# Side-chain swaps in a minibinder for a TRAM domain-containing protein

The target is a TRAM domain-containing protein from Halieaceae.

Target sequence: MKPAALHQEFTATVRDLGTDGRGIVEHPTGQVFFVAGVWPGETARFRVTGFKQRFGFARLVELVTPSPDRVPPLCPHHGLGERDCGGCPWQFMRYPAQLIAKEQRVRQALARHALDDRIAPLHGAPQAFAYRNRAQFKTDGRQLGFVAAGSNRLAPITDCPVLTAPNRATLHALIEALPVPAWKPSRKHTWTTLDVDEDVTATEVVPNQRRPFRQGNDAQNNFMREWLAHRLQTLDPSRTVTELFAGSGNFTEVIAARGFQQIFAVEGVEDSVAKLNARGFPATTGLYHNLFIAPECEKLQAATAQASILVLDPPRDGCKHLPALLPKKHRYRDVFYIACDVATFSRDLQALMAVGLTVKELQPLDLFPQTPHVELLCWLTR

Starting binder sequence: MTDEEIEELMDRLFNFVMEQELEILKKLGKVLTEEEKKELYEHHRPYFDAFFDSNFDKDSYEKI

Here is the predicted structure of the unmutated complex.
Amino acid sequence: MKPAALHQEFTATVRDLGTDGRGIVEHPTGQVFFVAGVWPGETARFRVTGFKQRFGFARLVELVTPSPDRVPPLCPHHGLGERDCGGCPWQFMRYPAQLIAKEQRVRQALARHALDDRIAPLHGAPQAFAYRNRAQFKTDGRQLGFVAAGSNRLAPITDCPVLTAPNRATLHALIEALPVPAWKPSRKHTWTTLDVDEDVTATEVVPNQRRPFRQGNDAQNNFMREWLAHRLQTLDPSRTVTELFAGSGNFTEVIAARGFQQIFAVEGVEDSVAKLNARGFPATTGLYHNLFIAPECEKLQAATAQASILVLDPPRDGCKHLPALLPKKHRYRDVFYIACDVATFSRDLQALMAVGLTVKELQPLDLFPQTPHVELLCWLTR
Amino acid sequence: MTDEEIEELMDRLFNFVMEQELEILKKLGKVLTEEEKKELYEHHRPYFDAFFDSNFDKDSYEKI
Repeated sequence: MKPAALHQEFTATVRDLGTDGRGIVEHPTGQVFFVAGVWPGETARFRVTGFKQRFGFARLVELVTPSPDRVPPLCPHHGLGERDCGGCPWQFMRYPAQLIAKEQRVRQALARHALDDRIAPLHGAPQAFAYRNRAQFKTDGRQLGFVAAGSNRLAPITDCPVLTAPNRATLHALIEALPVPAWKPSRKHTWTTLDVDEDVTATEVVPNQRRPFRQGNDAQNNFMREWLAHRLQTLDPSRTVTELFAGSGNFTEVIAARGFQQIFAVEGVEDSVAKLNARGFPATTGLYHNLFIAPECEKLQAATAQASILVLDPPRDGCKHLPALLPKKHRYRDVFYIACDVATFSRDLQALMAVGLTVKELQPLDLFPQTPHVELLCWLTR
Repeated sequence: MTDEEIEELMDRLFNFVMEQELEILKKLGKVLTEEEKKELYEHHRPYFDAFFDSNFDKDSYEKI
């Protein structure tokens, strides 16, 4: 067997997918190579572009046995070149194949918890395109697009089929305005960011100004809200709810609409708490606590000691101080965990189960078609 | 959030993503030394940065 060498070509079958959606292949010497634009089960010829002792990087040269699930990408900027957009790494695969891969990754990641009977089939999006209601475009004042995969280069775009119709119209208007000298980035930044949602017109976009948080897929956000609402309907409204990571109230609205007599909505961003409180949800108190500081979690647990329903929607790093919120005397009998990262969810699930909670239902869903991202909705009881 | 706070958040998120990558490699029979993990992390960081700058709403990571 020849050792791996720069520019060497080799033929292999794709074994798995990495976290960023690239294929994982094994060189004949046993080295693992990461390759964009390939899928498990495909046999192809690859060219080494870089390597270390146990892993390396290659590019696709020629498909030998392509997957029958390959499709031509809808987006003209999808590709493997240095000027191709990195934003939709799975657009070369038909949507049902993406859903199968996502469900399998969830089941594999949670296998140690023995949850197969509790995991529902993954809930696909009703639209695999035209769903993204927010985008952060990058610009140097002369071109506009997204960052190319594996580099800091701008991939200029003329269109983006995953955007909703209003966002596509705004994108086209921004492109028509180019060049815009005011969008030139400062010397310390590679790009200016143009943050776009459906509430801003192209002329209203302010360079480097963040828009308010918004779930990036309205249809799937509606599914998550309905999933939660239906389950909360089965619970006694005289119970007290603690919501963690409430933001400005996307799920708080659902909780309050059920009619619970007392809701604590906790958020670590002071401006978000102020916005949440200004919405005037019935029986709801917005509380400012940084949940990444253990003493803050201890104070919160004391203030919410009567609560028996917990709802949390943490960031990708999860809720590492869950044990401080769940002493042996805690009264939580129902926990709803909305997760955007399977690994941190698996860790936090272990903490929840250690205090007697068990998984009643787990619903994976696809918030971002054409990407490797997966979302989880979990109901735990005791 | 300041630029420094965003960078710290992205560093934490990167480390969680890479823990998933290490689990995938472990299932393929590749248990990495600490030096090899450092090399893997250095390779993956530009893909992580480009992917999140291009596709994900960084605001979803500001729910602290």

All structures and binding outcomes here come from computation, not from measurement.

## Step 1

What happens when p.Leu40Tyr, p.Ser54Val and p.Lys63Phe enter the starting binder, the first parent? In its second helix, Leu40 rests against target Phe34 and Phe55, while Ser54 touches target Phe146 and hydrogen-bonds to the backbone of target Val147. Lys63, in the binder's tail, contacts target Phe213 and forms a salt bridge with target Asp313.

Together the swaps are predicted to impair binding, so the parent stays. The variant cannot be placed reliably on the target. Losing the serine hydroxyl, losing the lysine charge or crowding position 40 could each contribute.

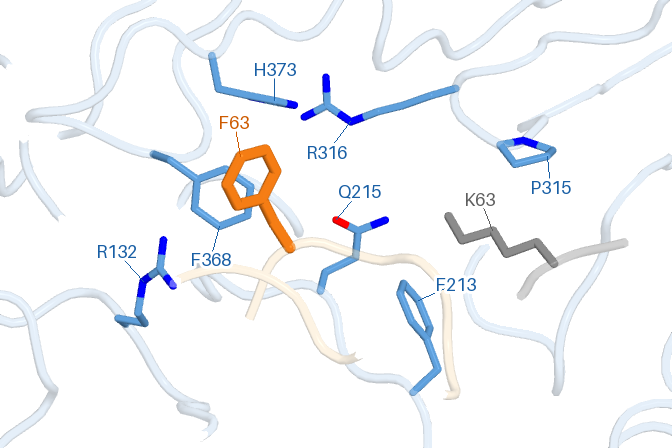
The p.Lys63Phe swap on the parent's pose, with the old side chain gray, the new one orange and target residues, including Phe213, Pro315 and Arg316, blue. Only one of the repeated predictions is pictured each time, with dashes for its possible hydrogen bonds; the text counts only contacts that most of the models share.

## Step 2

How does the binder fare with p.Glu39Arg, p.Glu62Tyr and p.Ile64Met? Glu39, in the second helix, lies against target Lys52 and Phe55. Glu62, in the third, only grazes target Arg210, Glu267 and Val269. The binder's terminal Ile64 touches target Phe292 and shares a backbone hydrogen bond with target Val269.

This combination is predicted to impair binding and is dropped. Its contacts are uncertain. An arginine near target Lys52 may be repelled, though the other swaps could also be responsible.

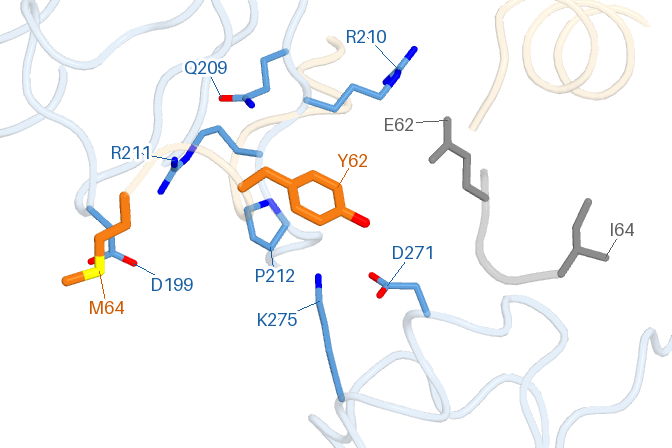
The p.Ile64Met and p.Glu62Tyr swaps overlaid on the parent's pose, with target Arg210, Arg211, Asp271 and Lys275.

## Step 3

What does p.Tyr47Ser do alone? Tyr47, in the binder's second helix, hydrogen-bonds to target Arg22 and leans on that residue and on target Ala149 and Gly150.

The swap is predicted to impair binding, and tyrosine stays. No dependable bound structure emerges, but serine is probably too short to cover the same surface or put its hydroxyl in the same place.

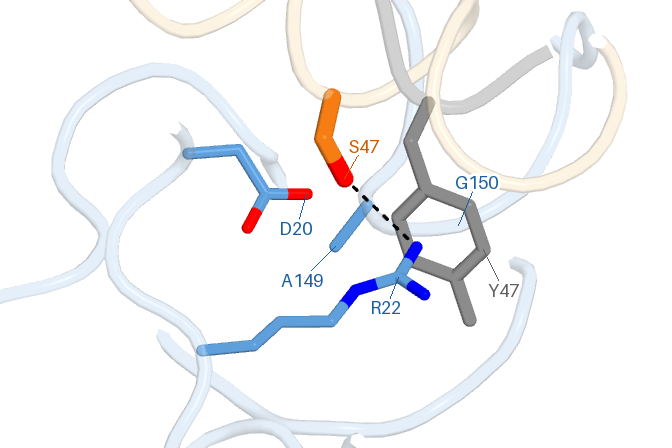
The p.Tyr47Ser swap beside target Asp20, Arg22, Ala149 and Gly150.

## Step 4

What follows from p.Glu21Arg, p.Ile24Leu and p.Lys58Arg? In the binder's first helix, Glu21 hydrogen-bonds to the backbone and side chain of target Thr19 and touches target Phe34, while Ile24 sits against target Gly18. Lys58, in the third helix, brushes target Gln136 and Arg210.

The parent is kept, as these swaps are predicted to impair binding. How the variant would sit is unclear. Position 21 is a plausible cause, because arginine's side chain cannot accept hydrogen bonds as glutamate's does, but that swap is not isolated.

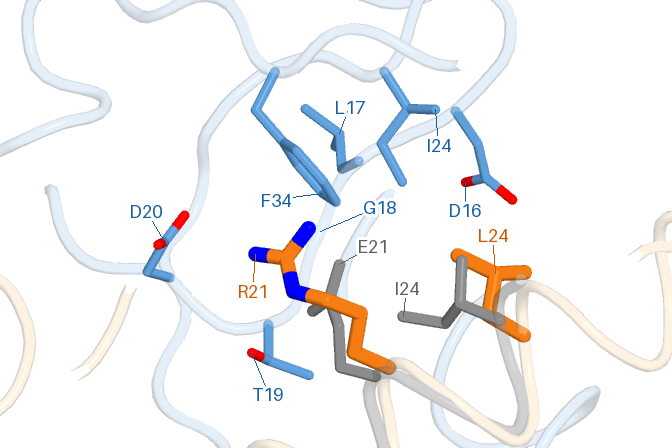
The p.Glu21Arg and p.Ile24Leu swaps on the parent's pose, near target Gly18, Thr19 and Phe34.

## Step 5

How do p.Leu13Phe, p.Glu21Lys and p.Tyr61His affect the design? Leu13, in the first helix, contacts target Arg316 and Asp317, and binder Glu21 bonds to target Thr19. Tyr61, in the third helix, lies along target Arg316 and hydrogen-bonds to it.

The set is predicted to impair binding and is not retained. No new contacts can be assigned with confidence. Both variants with a positive residue at position 21 fall behind, which fits a need for an acceptor there, although each carries other swaps.

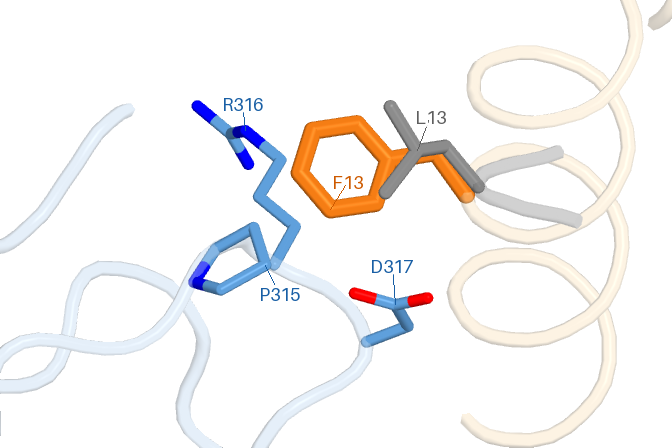
The p.Leu13Phe swap superimposed on the parent's pose, with target Pro315, Arg316 and Asp317.

## Step 6

What does reversing a charge with p.Glu36Lys do? Glu36, in the binder's second helix, rests against target Arg54 and forms a salt bridge with it.

The reversal is predicted to impair binding, so glutamate remains. The modelled complex is too uncertain to inspect, but lysine likely turns attraction to target Arg54 into repulsion.

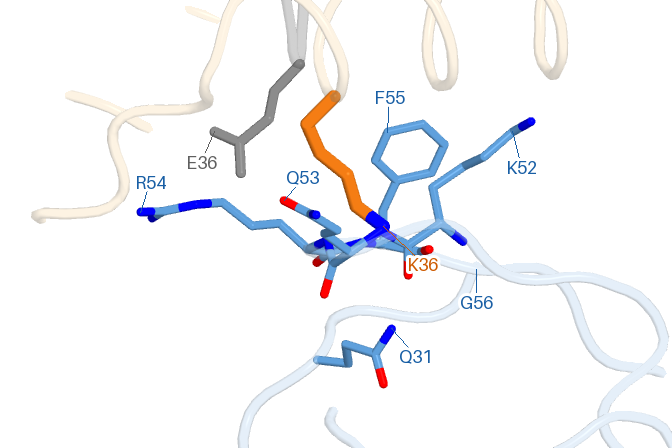
The p.Glu36Lys swap on the parent's pose, among target Lys52, Arg54 and Phe55.

## Step 7

What is the effect of p.Tyr61Gln? The binder's Tyr61 meets target Arg316 through both close contact and a hydrogen bond.

Glutamine here is predicted to impair binding, and the parent stands. Its placement is unresolved. It can still form hydrogen bonds, so the missing feature may be tyrosine's reach or broad ring, which the smaller histidine of step 5 would not fully replace either.

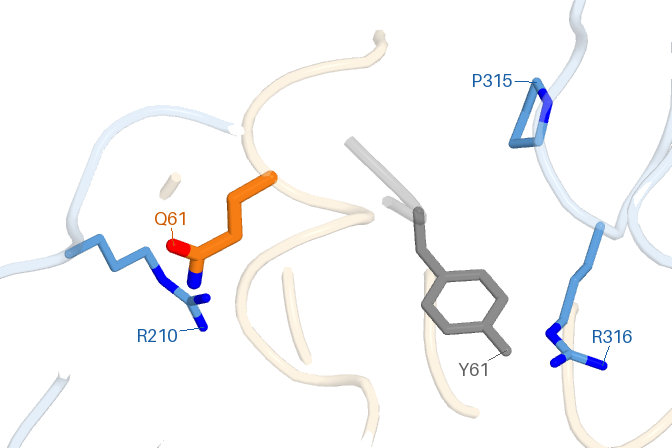
The p.Tyr61Gln swap overlaid on the parent's pose, with target Arg210, Pro315 and Arg316.

## Step 8

How does p.His44Glu compare with the parent? His44, in the binder's second helix, lies against target Phe34.

This swap is predicted to impair binding and is set aside. There is no trustworthy picture of the new contacts, but a carboxylate, which is costly to remove from water, is probably a poorer neighbour for phenylalanine than a histidine ring.

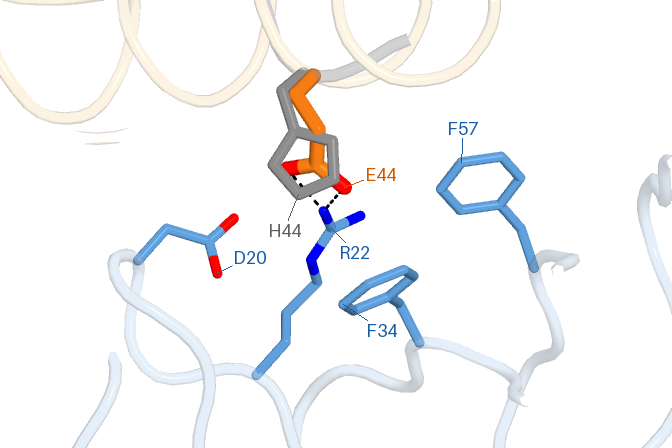
The p.His44Glu swap near target Asp20, Arg22, Phe34 and Phe57.

## Step 9

What happens with p.Lys30Tyr? Lys30, in the loop between the binder's first two helices, forms a salt bridge with target Glu26, hydrogen-bonds to the backbone of target Gly30 and touches target Val32.

The swap is predicted to improve binding greatly, and this variant becomes the parent. Tyr30 hydrogen-bonds to target Arg15 and Glu26 while resting on target Glu26 and Val32. Tyrosine probably suits this mixed patch because its hydroxyl can both donate and accept hydrogen bonds while its rigid ring covers the strand surface. Among other shifts, binder Leu25 moves from target Val32 to target Ile24, and binder Leu9 meets target Asp317.

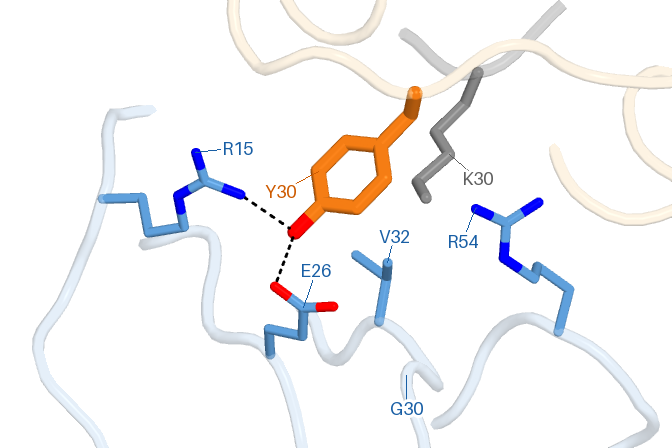
The p.Lys30Tyr swap with target Arg15, Glu26, Gly30 and Val32.

## Step 10

What does p.Glu36Val do in this parent? Binder Glu36 still lies against target Arg54 and pairs with its charge.

Valine is predicted to impair binding severely, so the parent is unchanged. Val36 touches target Arg54 and Phe55 but cannot make the salt bridge. Binder Leu32 also loses contact with target Phe55, and binder His43 loses its hydrogen bond to the backbone of target Gly56. Since lysine and valine both fall short, the negative charge likely matters.

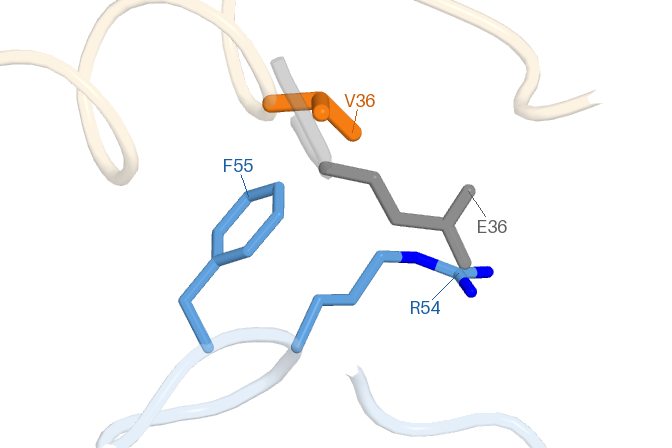
The p.Glu36Val swap beside target Arg54 and Phe55.

## Step 11

What comes of neutralizing a charge with p.Glu62Gln? In the current parent, binder Glu62 contacts target Arg210 and forms a salt bridge with it.

Binding is predicted to stay about the same, and the swap is not adopted. Gln62 only skims target Arg210, while the backbone of binder Asp53 gains a hydrogen bond to target Lys138. The salt bridge may contribute little, or the new bond may offset its loss.

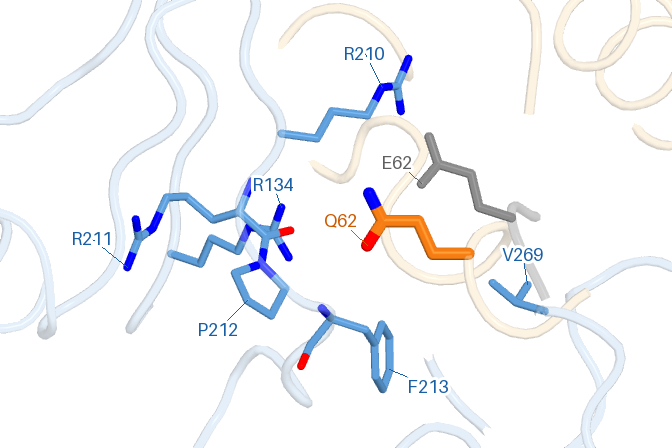
The p.Glu62Gln swap with target Arg134, Arg210, Phe213 and Val269.

## Step 12

How does the design respond to p.Leu9Ala? Leu9, in the binder's first helix, touches target Asp317.

The smaller residue is predicted to improve binding and is carried forward. Ala9 keeps the contact with target Asp317. Binder Arg12 gains a hydrogen bond to that residue's backbone and settles against target Lys320, and binder Phe16 reaches target Ala343. Trimming a bulky nonpolar group beside an aspartate may let the helix seat more closely.

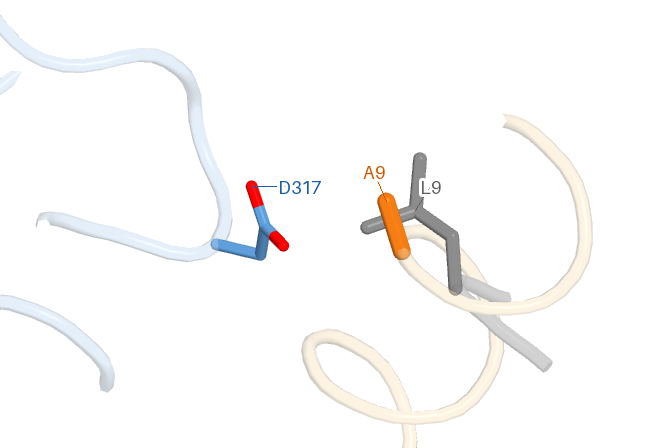
The p.Leu9Ala swap next to target Asp317.

## Step 13

What results from p.Leu13Gln, p.Asp53Glu and p.Asp57Gly? Binder Leu13 now lies against target Arg316, Asp317 and Asp341. Asp53, in the second helix, makes only glancing contact with target Gln136, Lys138 and Val147. Asp57, in the binder's following loop, touches target Gln136.

Jointly the swaps are predicted to improve binding, and all three pass into the parent. Gln13 keeps leucine's neighbours and adds hydrogen bonds to target Arg316 and Asp341. Glu53 forms a salt bridge with target Lys138 and touches target Trp191, while Gly57 hardly reaches target Gln136. Binder Ser60 and Tyr61 shift from target Pro315 to target Arg316.

An amide may suit the charged surroundings of position 13, the longer acid may reach its partner more easily, and glycine may let the loop adjust. Their separate contributions are unknown.

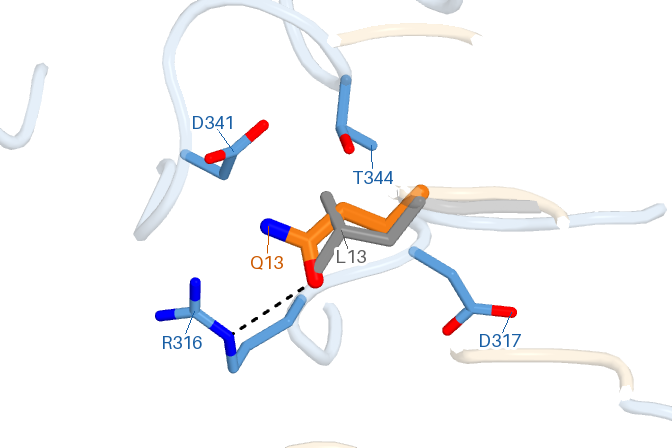
The p.Leu13Gln swap among target Arg316, Asp317, Asp341 and Thr344.

## Step 14

What does p.Lys63Val change? Binder Lys63 contacts target Phe213 and Pro315, forms a salt bridge with target Asp313 and hydrogen-bonds to the backbone of target Pro314.

The swap is predicted to leave binding essentially unchanged, so lysine stays. Val63 lies against target Phe245 and Phe292 instead, and these nonpolar contacts may compensate for the lost polar ones. This also cautions against blaming step 1 on the lost lysine charge alone.

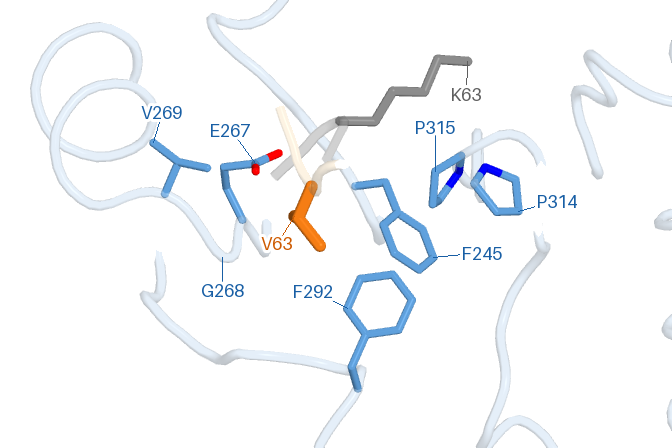
The p.Lys63Val swap with target Phe245, Phe292, Pro314 and Pro315.

## The resulting design

The best design overall comes from step 13 and carries p.Leu9Ala, p.Leu13Gln, p.Lys30Tyr, p.Asp53Glu and p.Asp57Gly. Together these are predicted to improve binding greatly over the start, and the interface is modelled with confidence.

Final binder sequence: MTDEEIEEAMDRQFNFVMEQELEILKKLGYVLTEEEKKELYEHHRPYFDAFFESNFGKDSYEKI

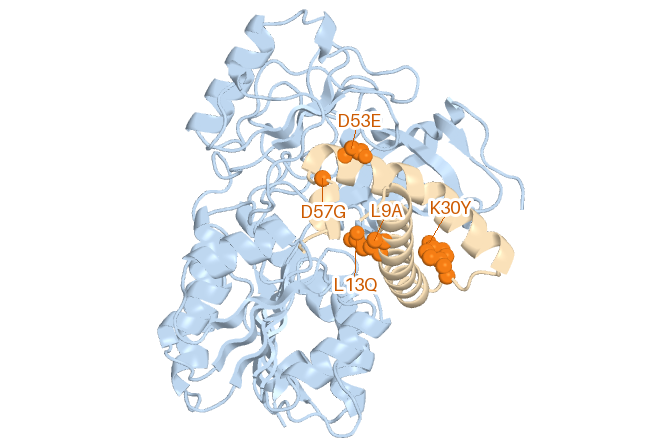
The whole final complex, with the target pale blue, the binder pale orange and side chains that differ from the start as orange spheres.

## What this target wants from a binder

The predictions most clearly favor tyrosine at binder position 30, against target Arg15, Glu26 and Val32, and glutamate at position 36, opposite target Arg54. Single swaps also support a small residue at position 9 beside target Asp317, and retaining the binder's rings at His44, Tyr47 and Tyr61, which meet target Phe34, Arg22 and Arg316 respectively.

With less certainty, since the evidence comes from combined swaps, they favor keeping binder Glu21 as an acceptor for target Thr19 and using Gln13, Glu53 and Gly57 as a set. Binder positions 62 and 63 appear more tolerant, accepting glutamine and valine respectively with little predicted change.

In the binder, the predictions argue against removing the negative charge at position 36, replacing the rings at 44, 47 or 61 with small or flexible polar side chains and, more tentatively, placing a positive charge at 21.